Substitutions in a nanobody designed against a bacterial HMA domain

The target was an HMA domain-containing protein from a Bacteroidales bacterium.

Target sequence: MNTDRFIVANMKCNGCANIIKTELSRVDGISEIYIDLTKSEVIVNYASEKLTTNDIAKTLGNIGYPVVS

Starting nanobody, numbered sequentially along the chain: QVQLVESGGGSVQAGGSLRLSCAASGNTSRIRVMGWFRQAPGKEREGVAALITKDGRTYYADSVKGRFTVSLDNAKNTVYLQMNSLKPEDTALYYCAATTVVFLDARLNSEFYDYWGQGTQVTVSA

The predicted pose of the binder on its target:
Amino acid sequence: MNTDRFIVANMKCNGCANIIKTELSRVDGISEIYIDLTKSEVIVNYASEKLTTNDIAKTLGNIGYPVVS
Amino acid sequence: QVQLVESGGGSVQAGGSLRLSCAASGNTSRIRVMGWFRQAPGKEREGVAALITKDGRTYYADSVKGRFTVSLDNAKNTVYLQMNSLKPEDTALYYCAATTVVFLDARLNSEFYDYWGQGTQVTVSA
């Protein structure tokens, strides 16, 4: 199990946070999702044998919340 | 797929105590936060207390801090709300709610909760 922390763009409202919740909850291999709207932060616990950091970052970008780094 | 059933509501005089229970059943393995909300007549629903199931961290509305305590019995999948020093302004329909994601800065925002009970009435008389 790995833990990654992402700062994302465009997550400015409750509806945005709910979209991220919904879409990440569908990804096989994600076990825990933490969201902090104030920090624009998404923390994900996941199975390292199923997913990479880049897979999660790509998913976030595809749904409209690209990772800011 | 998650059912929440509240109990323990009733009538009490100001200064009294009540303990609410919320039993969760169904597919509860994905629940990450359990919370209590309330709605008084003519008012918007407001968050009262929340608990993160994994680490037991708790959060309270300012209006209830020091008087209310939320707790969890993991073996029974039951969350409790101990309400002490009750005031007439605590009169409301109290709801149990649950969600599958931890919102670290919005723990008492009803918009983020997926599952809701039908509510239990608490009435506090002067």

All structures and outcomes here were computed by a predictive model, and none has been tested by experiment.

The first round made T99E in the nanobody's CDR3. Its predicted consequence was weaker binding, and the starting design was retained. T99 had hydrogen-bonded to K21 on a target helix, whereas the glutamate packed against that lysine and formed a salt bridge. The contacts do not explain the loss, though an exposed ion pair often gains little once both charges have given up some of their water.

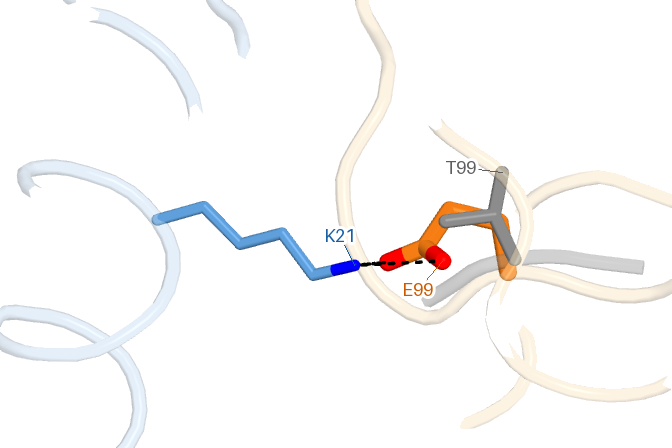
T99E beside target K21, with the old side chain in gray, the new one in orange and the target in blue. Only one of the repeated predictions is pictured each time, with dashes for its possible hydrogen bonds; the text counts only contacts that most of the models share.

The second round combined T100A and V101M in CDR3. The pair was flagged for a large predicted loss of affinity and was dropped. T100 had only grazed target K21, but V101 had nestled against K21, I33 and I35, where the helix meets a strand. The variant could not be docked reliably. A long methionine may fit poorly where a compact valine sat, although the effects of the two substitutions could not be separated.

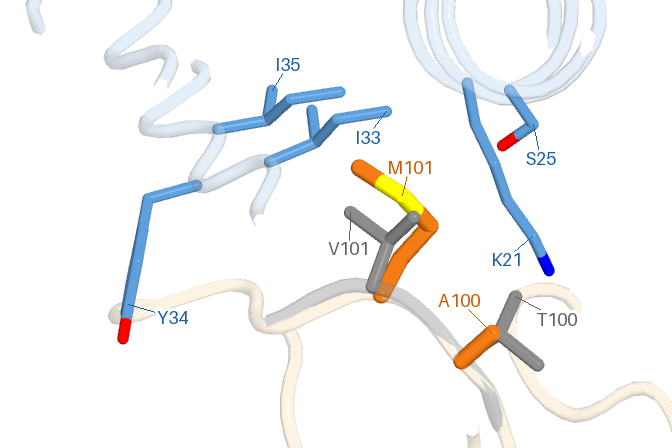
V101M and T100A, laid onto the earlier pose, with target K21, S25, I33, Y34 and I35.

Under the next substitution, D105N in CDR3, interaction with the target was predicted to be disfavoured. D105 had packed against target D36, L37 and T38, hydrogen-bonding to the backbone of L37 and T38 and to the threonine side chain. Asparagine removed a like charge from the vicinity of D36, yet left the binding geometry uncertain. The carboxylate, a strong acceptor for backbone NH groups, was probably worth more than the repulsion cost, and it was retained.

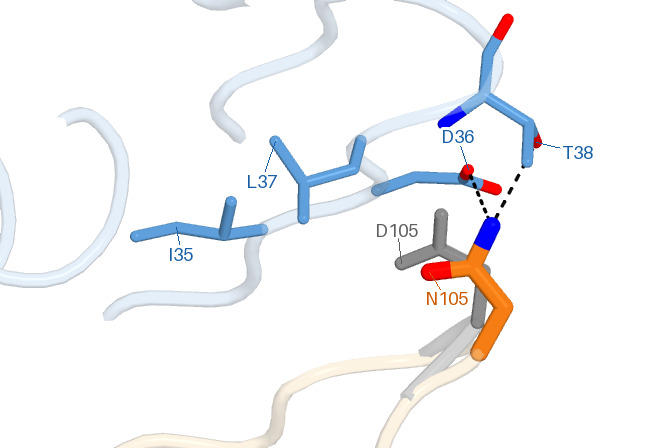
D105N with target I35, D36, L37 and T38.

The fourth round introduced T100W, N109G and E111D, all in CDR3. The modelled interaction suffered, and none was kept. T100 and N109 had lain at the fringes of target K21 and N14 respectively, while E111 had hydrogen-bonded to N14. No dependable model of the new complex emerged. The bulk of tryptophan, the flexibility of glycine or the shorter reach of aspartate could each have contributed.

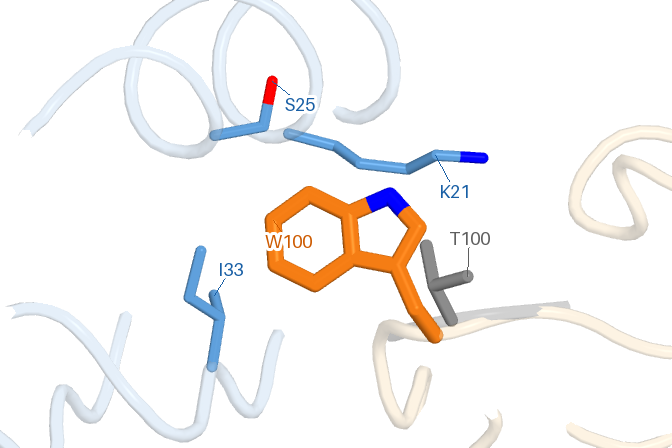
T100W with target K21, S25 and I33.

E111N was then tried alone, and the expected consequence was weakened binding. The glutamate's hydrogen bond to target N14 had no identifiable successor, because the variant's placement was uncertain. Asparagine can also form hydrogen bonds, but it is shorter and uncharged, which suggested that reach or charge mattered here.

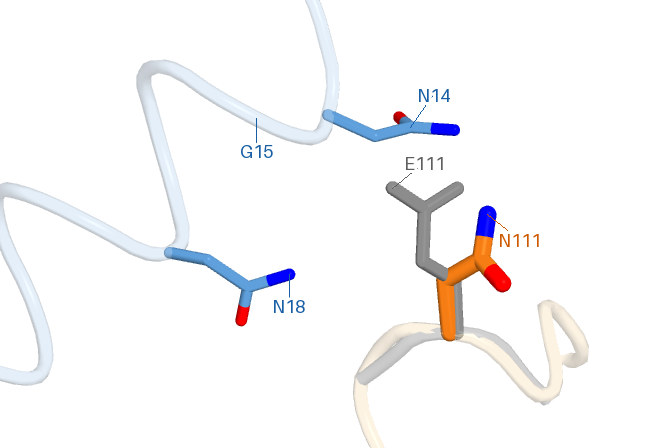
E111N, laid onto the earlier pose, with target N14, G15 and N18.

The sixth round tested E111L, which was flagged for a predicted loss of affinity. Leucine has no side-chain group that could replace the hydrogen bond to target N14, and again no clear binding arrangement was found. This polar part of the helix appeared to suit glutamate better than a hydrocarbon side chain, and E111 stayed.

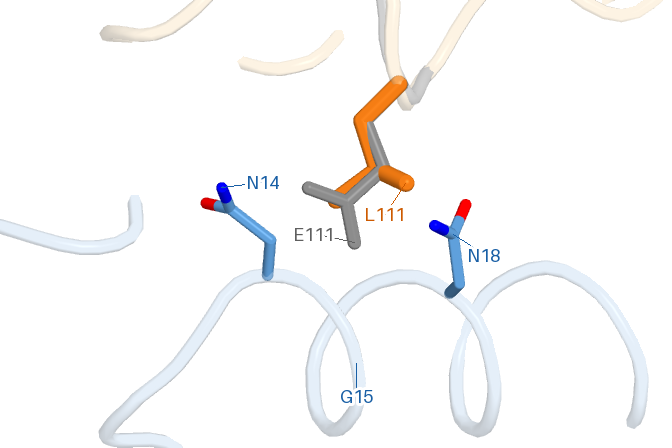
E111L, laid onto the earlier pose, with target N14, G15 and N18.

With V101E and E111Y together, interaction was predicted to be strongly disfavoured. Both the valine's packing on target K21, I33 and I35 and the glutamate's bond to N14 were at stake, and the variant could not be positioned with any certainty. Placing a carboxylate against isoleucines is likely to be costly even with a lysine nearby, but the tyrosine may have shared in the loss. Both were discarded.

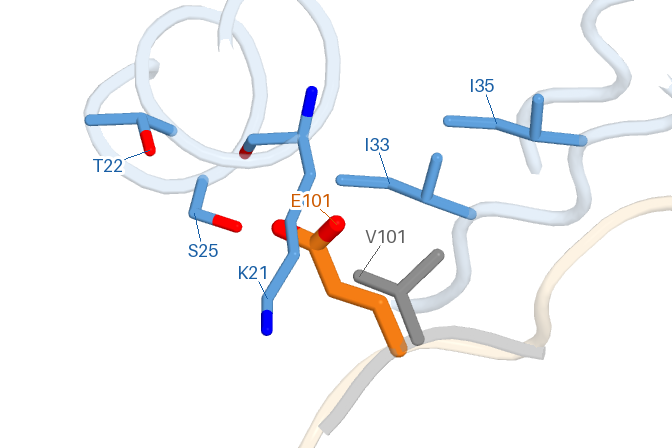
V101E, laid onto the earlier pose, with target K21, T22, S25, I33 and I35.

The eighth round made S110P in CDR3, and the computed interaction was essentially unaffected. Neither serine nor proline made lasting contact with the target. The loop seemed to tolerate proline's restricted backbone without profiting from it, so the starting sequence remained the best design so far.

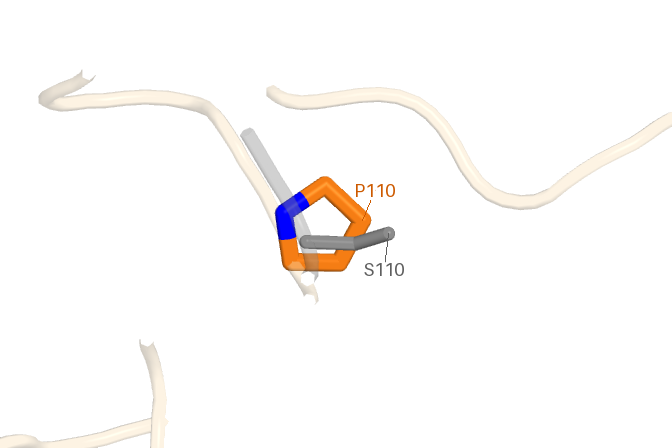
S110P, with no target residue near enough to be drawn.

The ninth round joined K54R in CDR2 with A106Q and S110P in CDR3. The predicted consequence was stronger binding, and all three were carried forward. K54 had only brushed target E32, Y34 and N45, whereas arginine formed a salt bridge with E32, a strand residue already paired with R32 of the nanobody's CDR1. Q106 came into light contact with target L37, which alanine had not done, and P110 stayed clear of the target. Arginine's broad guanidinium group offered a plausible explanation, but the gain could be assigned only to the combination.

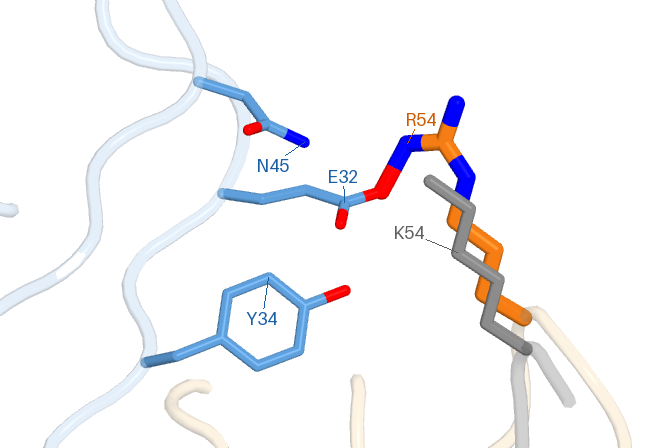
K54R with target E32, Y34 and N45.

The tenth round returned to T99E, now with T100N. The pair was flagged for a predicted gain in affinity and entered the best design so far. E99 again replaced a hydrogen bond to target K21 with a salt bridge. N100 gave up the threonine's marginal contact with K21 and S25, and the nanobody's R32 lost its hydrogen bond to the backbone of target S31. Since T99E alone had been unfavourable in the starting design, the benefit may have depended on the asparagine or on the substitutions adopted in between.

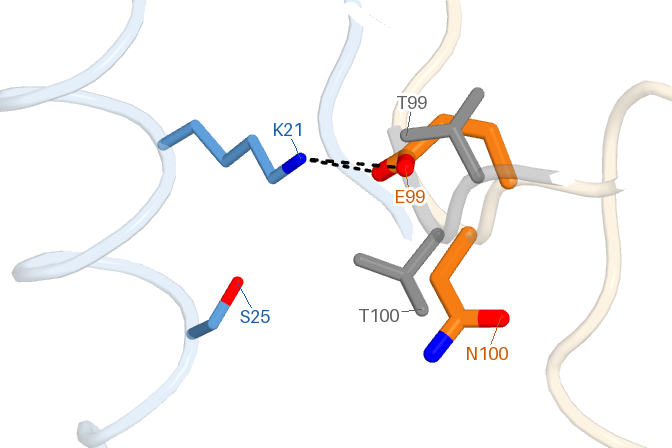
T99E and T100N with target K21 and S25.

Under R54K, E99L and N109D together, interaction was predicted to be heavily disfavoured, and the set was rejected. Lysine kept the salt bridge to target E32 but lacked arginine's packing against it. Leucine exchanged the salt bridge to K21 for a glancing contact, while D109 gained a hydrogen bond to N14, which asparagine had scarcely reached. These changes did not single out a cause, and the new hydrogen bond was evidently not enough to offset the loss.

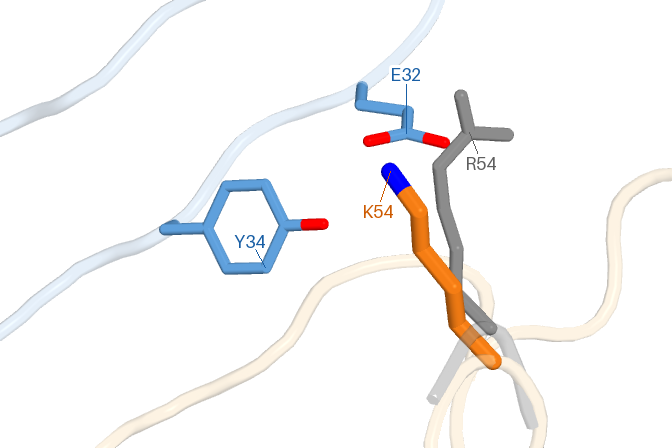
R54K with target E32 and Y34.

The twelfth round made D105P, and the modelled interaction suffered severely. Proline could not reproduce the aspartate's side-chain hydrogen bonding around target L37 and T38, and the variant had no well-defined position on the target. Its ring may also have distorted the adjoining backbone. As with asparagine, removing the charge near target D36 did not appear to repay the loss of the carboxylate, so D105 was kept.

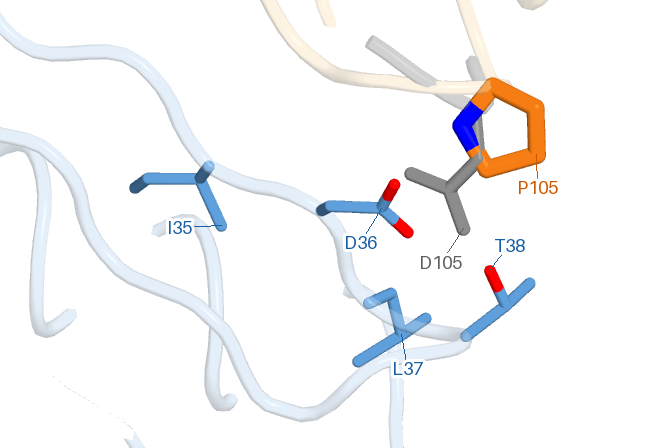
D105P with target I35, D36, L37 and T38.

Next came F103I in CDR3, whose predicted consequence was much weaker binding. The phenylalanine had spanned target A17, K21 and I35, touching both helix and strand, but isoleucine reached only I35. A new backbone hydrogen bond between the nanobody's F112 and target K21 did not compensate. Hydrophobicity alone seemed insufficient at a site that accommodated a broad, flat ring, and F103 stayed.

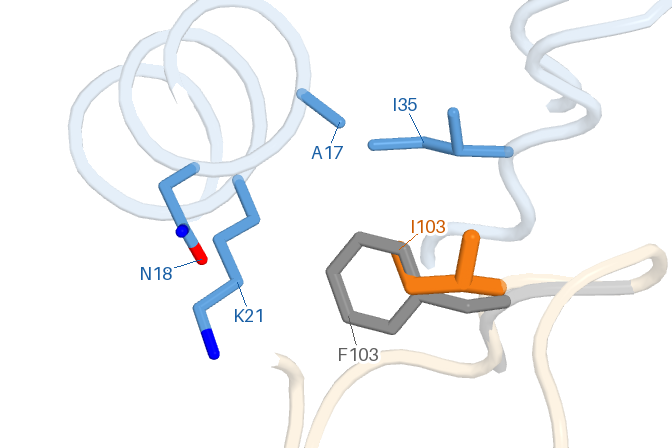
F103I with target A17, N18, K21 and I35.

The fourteenth round paired L104V with D114Y in CDR3. They were flagged for a large predicted drop in affinity and were set aside. L104 had packed on target Y34 and D36 while its backbone hydrogen-bonded to that of I35, and D114 had formed a salt bridge with K21. The variant's binding mode was unresolved. The shorter valine may have covered the strand less well, and tyrosine could not supply the lost charge, but their shares remained unknown.

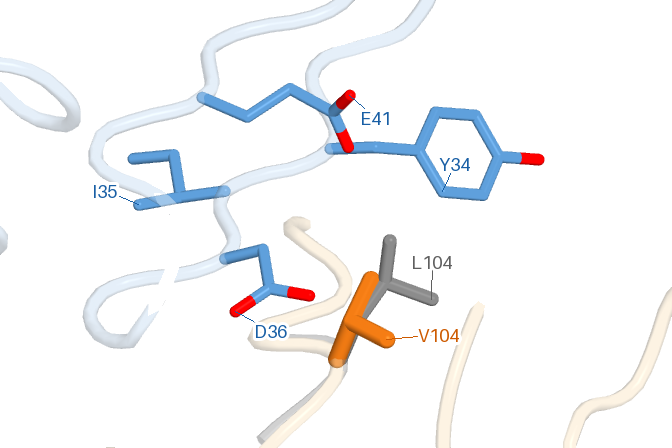
L104V with target Y34, I35, D36 and E41.

Under E99L alone, interaction was predicted to be largely unaffected, and the glutamate was left in place. The salt bridge to target K21 gave way to slight contact, while the backbone of the nanobody's F112 picked up a hydrogen bond to that lysine. The E99 salt bridge therefore seemed dispensable, perhaps because K21 had other partners. By inference, the large loss in the eleventh round involved R54K, N109D or an interplay among the substitutions.

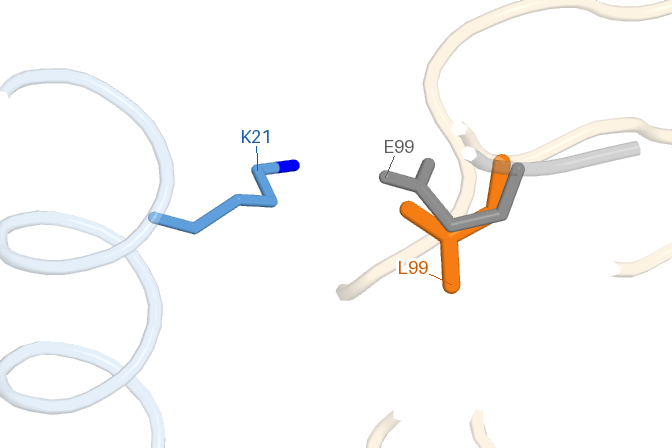
E99L with target K21.

The sixteenth round made F112Q in CDR3. The computed interaction suffered, and phenylalanine was retained. Its ring had rested on N14, A17 and N18 of the target helix, whereas glutamine only skimmed N14, N18 and K21. The nanobody also lost the hydrogen bond from E111 to target N14 and the packing of R54 on target E32. Despite the polar surroundings, a flat ring seemed to cover this surface better, and it may have steadied neighbouring contacts.

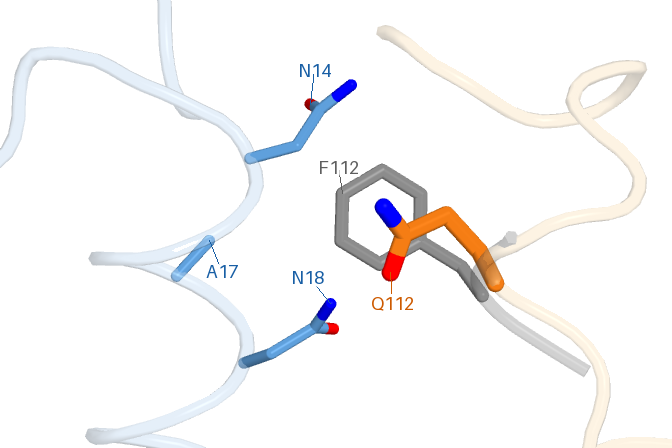
F112Q with target N14, A17 and N18.

R57S in CDR2 followed. Its predicted consequence was strengthened binding, and it became part of the best design so far. Neither arginine nor serine engaged the target consistently, so the contacts offered no explanation. Removing a long, charged side chain may have acted indirectly on the nanobody's loops.

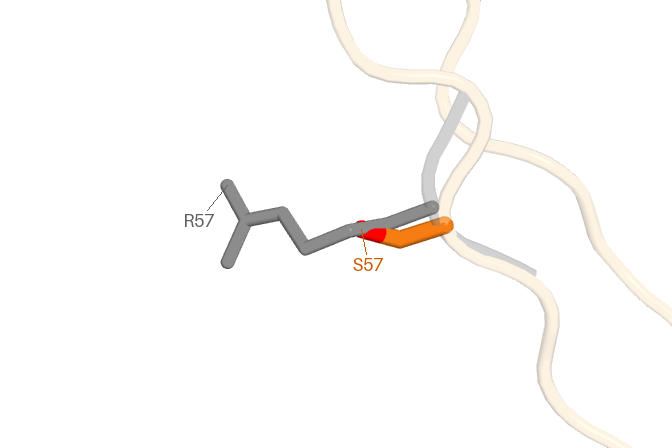
R57S, with no target residue near enough to be drawn.

The eighteenth round made R107P in CDR3, which was flagged for a large predicted gain in affinity and was adopted. Neither residue at this position held any steady contact with the target. However, the neighbouring Q106 gained a hydrogen bond to target N14, while D105 lost its packing on target T38 and F112 its packing on target A17. Proline may have fixed the loop in a shape suited to binding, although loss of the arginine's charge could also have contributed.

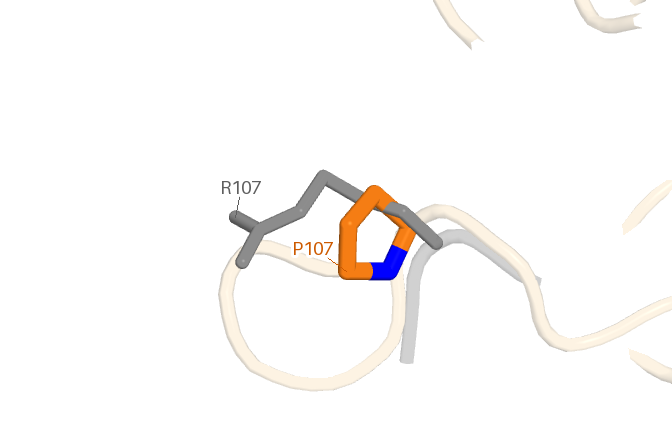
R107P, with no target residue near enough to be drawn.

This variant was the best overall, with a confidently modelled interface and far better predicted binding than the starting nanobody. It carried K54R, R57S, T99E, T100N, A106Q, R107P and S110P.

Final sequence: QVQLVESGGGSVQAGGSLRLSCAASGNTSRIRVMGWFRQAPGKEREGVAALITRDGSTYYADSVKGRFTVSLDNAKNTVYLQMNSLKPEDTALYYCAAENVVFLDQPLNPEFYDYWGQGTQVTVSA

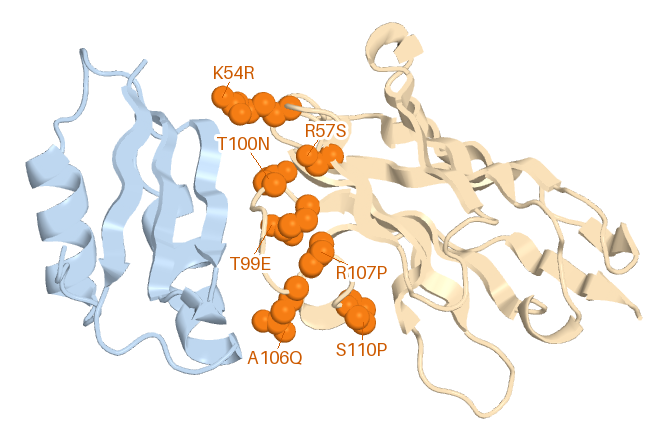
The whole final complex, with the target in pale blue, the nanobody in pale orange and the side chains that differ from the start as orange spheres.

The predictions favoured a binder that laid CDR3 along the edge of the target's strand, with the backbones of V102 and L104 hydrogen-bonded to target I33 and I35 and their side chains packed on Y34. Between strand and helix, they favoured a compact hydrophobic residue at binder position 101 and an aromatic ring at 103, with another ring at 112 lying on target N14 and N18. Around this core, the preferred polar groups were aspartate at 105 for target L37 and T38, and glutamate at 111 for N14, which Q106 also engaged. Binder R32 and R54 paired with target E32, and D114 with K21, whereas the further salt bridge from E99 appeared optional.

The predictions argued against replacing either phenylalanine with the smaller residues tried, removing the carboxylate at 105 merely to relieve a like charge, or exchanging the glutamate at 111. Long or charged residues at 101 and changes at 104 and 114 also looked unfavourable, though these were tested only in combinations. With the core left intact, the clearest predicted gains from single substitutions came from serine at 57 and proline at 107, both at positions with no lasting contact with the target.